# Reshaping a minibinder for a soybean U-box protein

The target was a U-box domain-containing protein 14-like from Glycine subgenus Soja, the soybean group, and the sequence used may be just one domain of it.

Target sequence: MAKENAACVLLRLSQVEESKAAIGRSGAIPLLVCLLESGGFHAKKDASTALYSLCMVKENKTRAVKAGIMKVLVELMADIESNIVDKSAYVVSVLVAVPEARAALVEEGGMPMLVEIVEVGM

The site was a largely hydrophobic helical surface near the C-terminus, with a few charged residues around it. The binder was an 84-residue, three-helix minibinder.

Starting sequence: SFKKAKRIFDRIIKKAAKSDGGIKLLELYISQLEDRLEELEEELEELEEEGADKKKIKKTKKRIKIVKEYLKEYKGEYEELANQ

The two are predicted to dock like this:
Amino acid sequence: MAKENAACVLLRLSQVEESKAAIGRSGAIPLLVCLLESGGFHAKKDASTALYSLCMVKENKTRAVKAGIMKVLVELMADIESNIVDKSAYVVSVLVAVPEARAALVEEGGMPMLVEIVEVGM
Amino acid sequence: SFKKAKRIFDRIIKKAAKSDGGIKLLELYISQLEDRLEELEEELEELEEEGADKKKIKKTKKRIKIVKEYLKEYKGEYEELANQ
């Protein structure tokens, strides 16, 4: 009884993770990055939430970086007055676990932007 | 949201630094802060020589103080990670 419940939970967790990878392989990530860049406020919020979830899977982090997500995220975080900074920063925090995301953060000017936020943040 | 964004930005750097090979990002961030401090110190010197507005001088001094505090924090973090 308890062993069957544990197996069910483990299978469900595996299926959730597999679904995120399958969704990433389906080509959804470039479309979500496009919405994050060009969408209205609510579309940006929804896209960032979806990308945060999908990028919990390592292969999706790489897909997102290749789709140009880091340029978009740096631009969104640079607009410190916007309501999307928090969500953008959470997505970056998930991505920087992989070296290509860290390299992209540097390439897209993320380090000077983070320095500016520190010195202005009161 | 300003304080929250700042805390999230701090998390980005510290989380990256703990990732495999990520300490290099912390090194770069420290270097960028050092470069910015030099820029601010030069700016302050120019403002004082020009006899600039007191508000501009005070604002620049505050920015220098903040950057120095962050340098101390992240250099400490770097030393902890480098020493295992």

All structures and binding changes here came from a computational model, and none was measured.

Initially, binder helix 1 ran from the target's Asp86 past Ser93 to Val96. The following loop met target Arg102, helix 2 covered Met111, Leu114 and Val115, and helix 3 reached Val118.

## The Val118 region and helix 1

The first mutant changed arginine 36 to methionine, arginine 63 to lysine and tyrosine 70 to phenylalanine. Its predicted association with the target was less favorable than the starting design's. The binder docked differently, and Met36 only grazed target Val115 and Val118, where Arg36 had formed a salt bridge with Glu119. Lys63 settled against Val118, while position 70 moved from Val118 to Leu114 and Ile117. No single edit could be blamed.

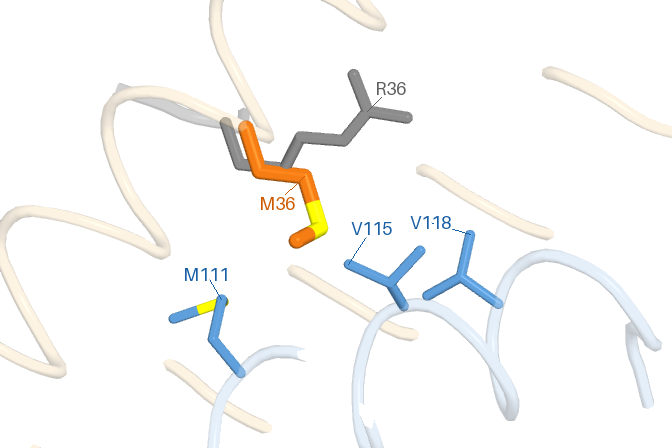
Arginine 36 to methionine, with the old binder laid onto the new pose: old side chain gray, new one orange, and target Met111, Val115 and Val118 blue. These views use one predicted model apiece and draw its polar contacts as dashes; the discussion ignores those that don't recur across predictions.

Per the model, lysine 15 to tyrosine in helix 1 probably impaired recognition of the target. The lysine had rested on target Ser93, whereas the tyrosine merely brushed Ala97. Binder Gln32 gained target Pro112, but binder Leu28 lost Met111. A rigid ring may have suited this spot less well than a flexible, charged chain.

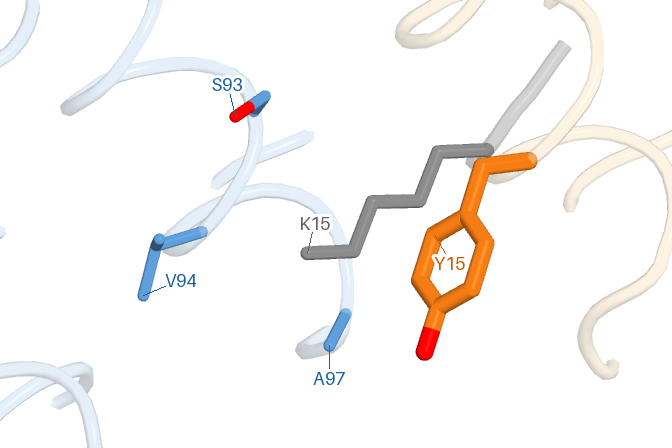
Lysine 15 to tyrosine, with target Ser93, Val94 and Ala97.

With phenylalanine 9 to valine, also in helix 1, the target was predicted to be held far more tightly. Phe9 had packed against target Leu114, while Val9 made only light contact with Leu114, Ile117 and Val118. The gains came elsewhere: binder Ile12 reached Leu114, Ser19 hydrogen-bonded to target Arg102, and Tyr29 hydrogen-bonded to the Leu114 backbone. The large ring had plausibly kept its neighbors from seating well. This became the best design so far, and Val9 was carried forward.

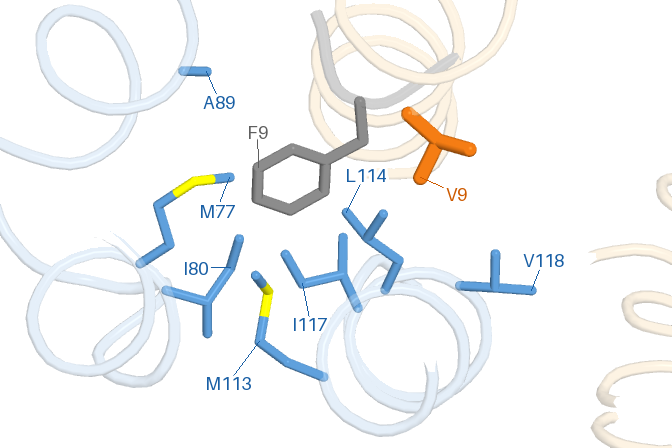
Phenylalanine 9 to valine, with target residues including Leu114, Ile117 and Val118.

## Helix 2, its preceding loop and helix 3

Together, leucine 28 to valine, arginine 63 to glutamate and isoleucine 66 to valine appeared highly detrimental to predicted binding. No reliable pose emerged, so only the old contacts could be read. Leu28 had covered target Val106 and Met111, Ile66 had covered Val118 and Met122, and Arg63 had paired with Glu119. Shortening both hydrophobic side chains and putting an acid near another acid could each have contributed.

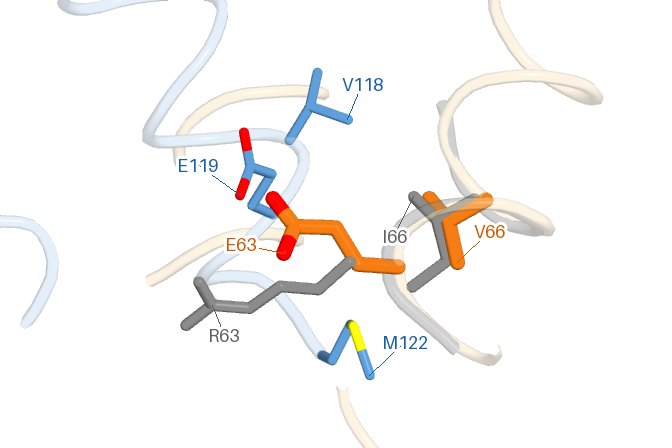
Arginine 63 to glutamate and isoleucine 66 to valine, laid onto the earlier design's pose beside target Val118, Glu119 and Met122.

Tyrosine 29 to glutamine in helix 2 brought a large loss in modelled engagement of the target. Again, the model could not place the binder with confidence. Tyr29 had lain across target Met111, Leu114 and Val115 and hydrogen-bonded to the Leu114 backbone. Glutamine can form hydrogen bonds too, but it probably could not replace a broad ring on so greasy a patch.

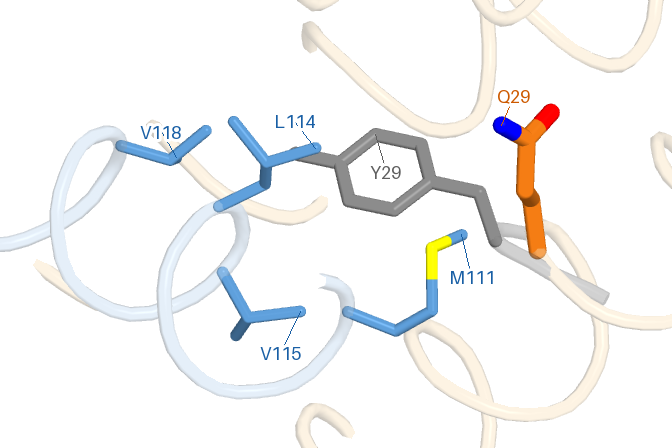
Tyrosine 29 to glutamine, laid onto the earlier design's pose beside target Met111, Leu114, Val115 and Val118.

For the binder carrying aspartate 20 to asparagine in the loop, predicted association was strongly disfavored relative to the best design so far. The backbone of Asp20 had hydrogen-bonded to target Arg102, which Asn20 hardly reached. Since these side chains are nearly the same size, the missing negative charge may have weakened attraction to the arginine or altered the loop's shape.

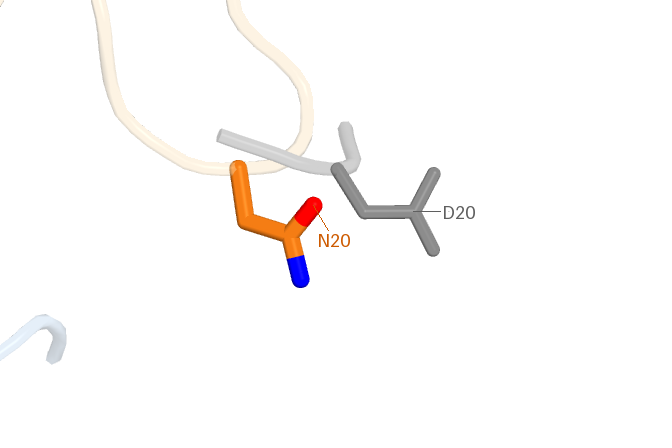
Aspartate 20 to asparagine, with the old binder laid onto the new pose and no target residue close enough to draw.

## Along helix 1 and across to Glu119

According to the model, arginine 11 to glutamine probably left recognition intact. Gln11 gave up the salt bridge to target Asp86 and the hydrogen bond to Tyr90, yet still lay against Ala89, Tyr90 and Ser93. Those polar bonds may have been worth little at the edge of the site, where water competes for them. Arg11 stayed.

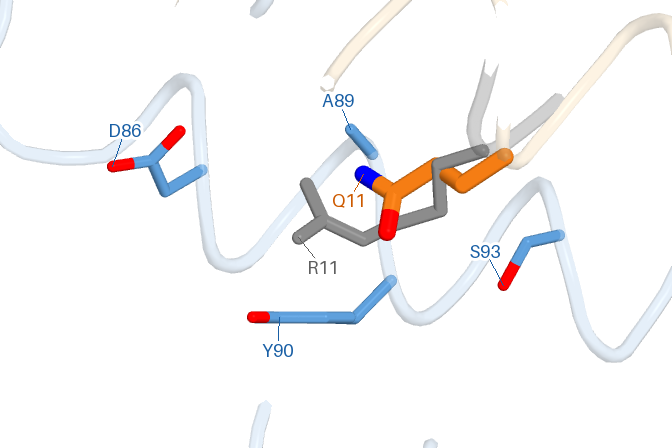
Arginine 11 to glutamine, with target Asp86, Ala89, Tyr90 and Ser93.

With alanine 16 to phenylalanine, late in helix 1, the target was expected to be held more weakly. The ring kept alanine's contact with target Val96 and added Arg102, Leu105 and Met111. However, binder Ile13 lost Leu114, Ser19 lost Ala97 and Leu28 lost Met111. The extra bulk seemed to win its contacts by displacing its neighbors.

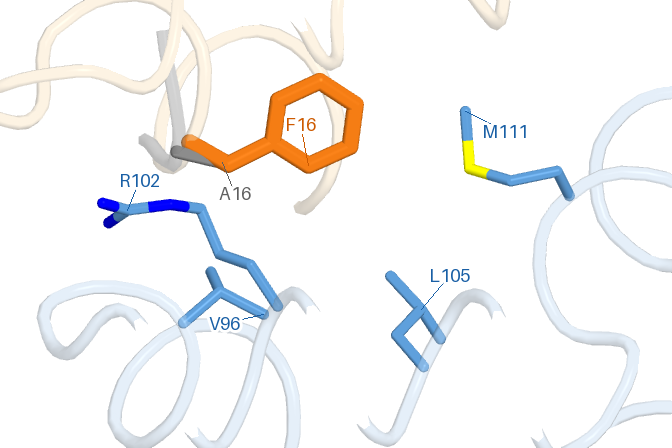
Alanine 16 to phenylalanine, with target Val96, Arg102, Leu105 and Met111.

Combining isoleucine 13 to valine, glycine 21 to alanine and arginine 63 to tyrosine looked very damaging to computed binding. The shorter Val13 retained only a faint contact with target Leu114, and the loop's position 21 stayed at the fringe of Arg102. Tyr63 spread over Val118, Glu119 and Met122 but could not keep the salt bridge, while binder Arg36 lost its packing on Glu119. Any of the edits could have shared in the cost.

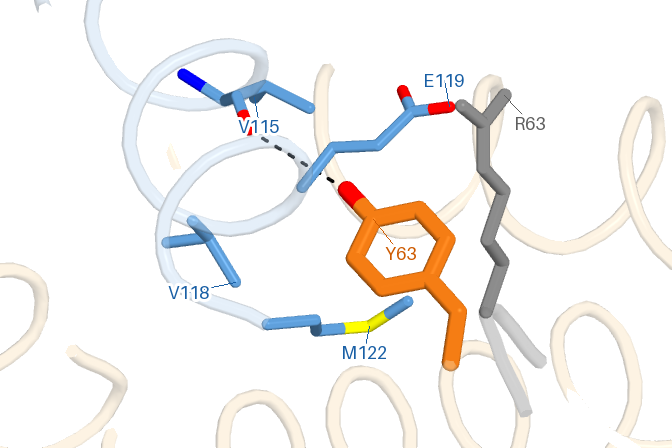
Arginine 63 to tyrosine, with target Val115, Val118, Glu119 and Met122.

Arginine 36 to methionine, now alone in helix 2, made essentially no change to predicted engagement. Met36 still packed against target Val115 and Glu119, although the salt bridges to Glu119 from both Arg36 and Arg63 disappeared. Binder Val9 settled more fully onto Leu114 and Val118, perhaps compensating. At least alongside Val9, these charge pairs seemed dispensable. Arg36 was retained.

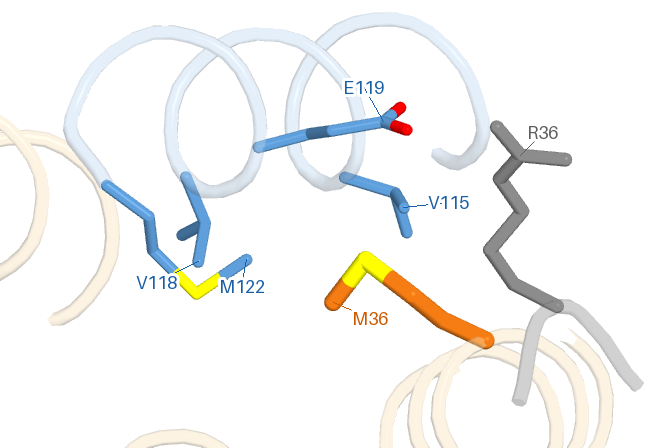
Arginine 36 to methionine, with target Val115, Val118, Glu119 and Met122.

## The binder's N-terminus and the target's tail

For the mutant with phenylalanine 2 to tyrosine, tyrosine 29 to phenylalanine and isoleucine 66 to serine, predicted association was favored over the best design so far. Position 2 lost its backbone hydrogen bond with target Gly121 and had no stable contact left. Instead, binder Ser1 paired backbone to backbone with Met122, Lys4 packed against Met122, and Ala5 moved from Ile117 to Gly121.

Phe29 lost the hydrogen bond to target Leu114 but still covered Met111, Leu114 and Val115, suggesting that the ring mattered more than the hydroxyl. In helix 3, Ser66 exchanged hydrophobic packing for a hydrogen bond to the Val118 backbone. The credit could not be divided, and all three edits were carried forward in the new best design so far.

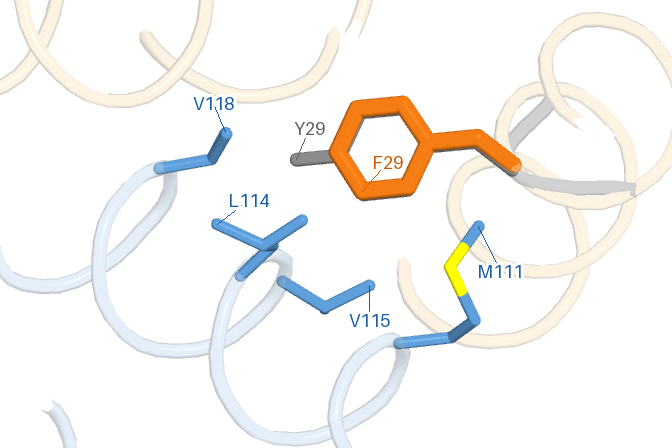
Tyrosine 29 to phenylalanine, with target Met111, Leu114, Val115 and Val118.

Per the model, alanine 5 to leucine, lysine 15 to arginine and aspartate 20 to glutamate together probably impaired recognition. Leu5 contacted target Ile80, Val85 and Ile117 in place of Gly121 and Met122, and binder Ser1 and Lys4 both let go of Met122. Binder Arg7 also lost its salt bridge with Asp86. Arg15 only skimmed Ser93 and Val94, whereas Glu20 preserved the backbone bond to Arg102.

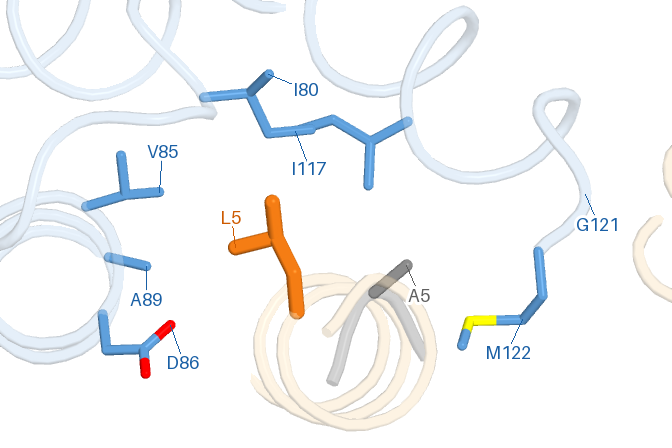
Alanine 5 to leucine, with target residues including Ile80, Val85, Ile117, Gly121 and Met122.

When alanine 5 to leucine came with serine 19 to glutamate and arginine 63 to lysine, the modelled hold on the target was weaker. Leu5 now lay on target Ile117 and Val120, and binder Ser1, Lys4 and Ile8 all lost Met122. Glu19 kept its contact with Ala97, while Lys63 scarcely reached Glu119. Both Leu5 mutants disturbed the target's tail, hinting that a small residue fitted better here, though the edit was never tested alone.

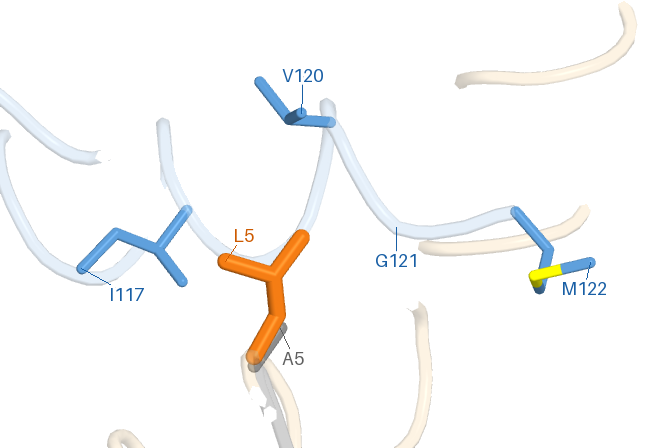
Alanine 5 to leucine, with target Ile117, Val120, Gly121 and Met122.

## The Ser93 flank and the central patch

Arginine 11 to leucine appeared inconsequential for predicted binding and was not adopted. Like glutamine earlier, leucine rested on target Ala89, Tyr90 and Ser93 without the polar bonds to Asp86 and Tyr90. Covering this surface seemed to be enough, whether the side chain was charged, polar or hydrophobic.

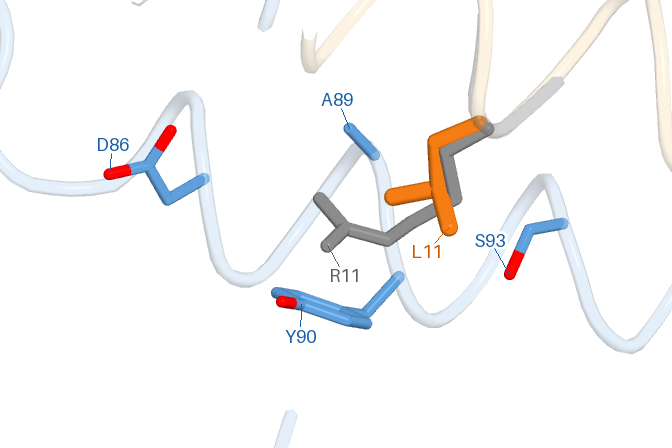
Arginine 11 to leucine, with target Asp86, Ala89, Tyr90 and Ser93.

The computed outcome of lysine 15 to serine, leucine 40 to asparagine and valine 67 to arginine was a large loss of engagement. Ser15 hydrogen-bonded to the backbone of target Ser93 but no longer reached Val96. In helix 2, Asn40 lost leucine's marginal contact with Glu119, while Arg67 in helix 3 formed a salt bridge to it. The new polar bonds evidently did not offset the costs, which may have included binder Ser1, Lys4 and Ala5 losing their contacts with the target's tail.

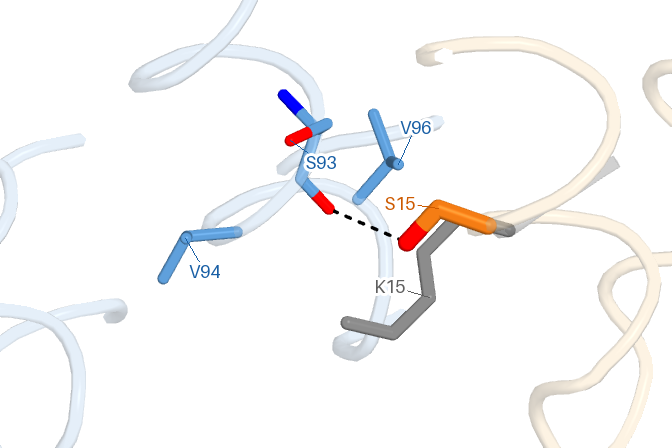
Lysine 15 to serine, with target Ser93, Val94 and Val96.

With isoleucine 12 to valine, isoleucine 13 to phenylalanine and leucine 28 to tyrosine, predicted association fell below that of the best design so far. Val12 kept target Val92 and Leu114 but lost Met77 and Ala89. Phe13 added Met111 to its Leu114 contact, and Tyr28 covered the same Val106 and Met111 as leucine had. The binder's N-terminus also shifted its backbone pairing from Met122 to Gly121. The larger rings apparently did not make up for these changes, and may themselves have crowded the patch.

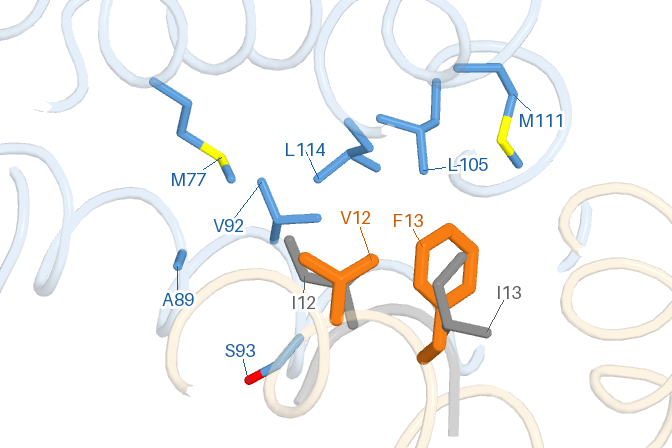
Isoleucine 12 to valine and isoleucine 13 to phenylalanine, with target residues including Met77, Ala89, Val92, Met111 and Leu114.

Per the model, lysine 15 to arginine on its own probably left recognition intact. Arg15 stayed against target Ser93 but lost Val96, while binder Leu40 picked up Glu119. Either long, basic side chain seemed acceptable, so this edit alone was unlikely to explain the earlier loss alongside Leu5 and Glu20. Lys15 stayed.

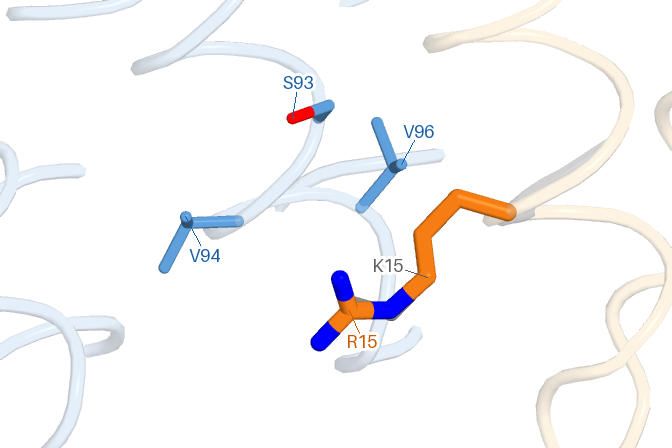
Lysine 15 to arginine, with target Ser93, Val94 and Val96.

## What this target wants from a binder

The overall best design combined phenylalanine 9 to valine with phenylalanine 2 to tyrosine, tyrosine 29 to phenylalanine and isoleucine 66 to serine. It had a confidently modelled interface and was predicted to bind far better than the start.

Final sequence: SYKKAKRIVDRIIKKAAKSDGGIKLLELFISQLEDRLEELEEELEELEEEGADKKKIKKTKKRIKSVKEYLKEYKGEYEELANQ

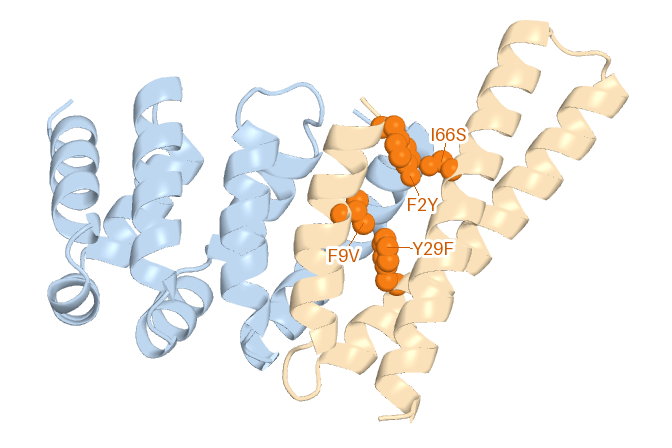
The whole final complex, with the target pale blue, the binder pale orange and the side chains that differ from the start as orange spheres.

The predictions favored a closely fitted hydrophobic center. Binder position 29 needed an aromatic ring over target Met111, Leu114 and Val115, with Ile12, Ile13, Leu25 and Leu28 packing around it. Modest size was preferred nearby: valine at 9, alanine at 16 and, less certainly, alanine at 5.

At the margins, the model favored aspartate at binder position 20 beside target Arg102, and lysine or arginine at 15 over Ser93. The best design also paired its N-terminus with the Met122 backbone and Ser66 with the Val118 backbone, though neither contact was tested in isolation. Positions 11 and 36 tolerated uncharged side chains that kept their packing.

The edits to avoid, by these predictions, were bulky rings at binder positions 9, 15 and 16, glutamine at 29 and asparagine at 20. Extra contacts or salt bridges were no guarantee of a gain when neighboring residues lost their fit.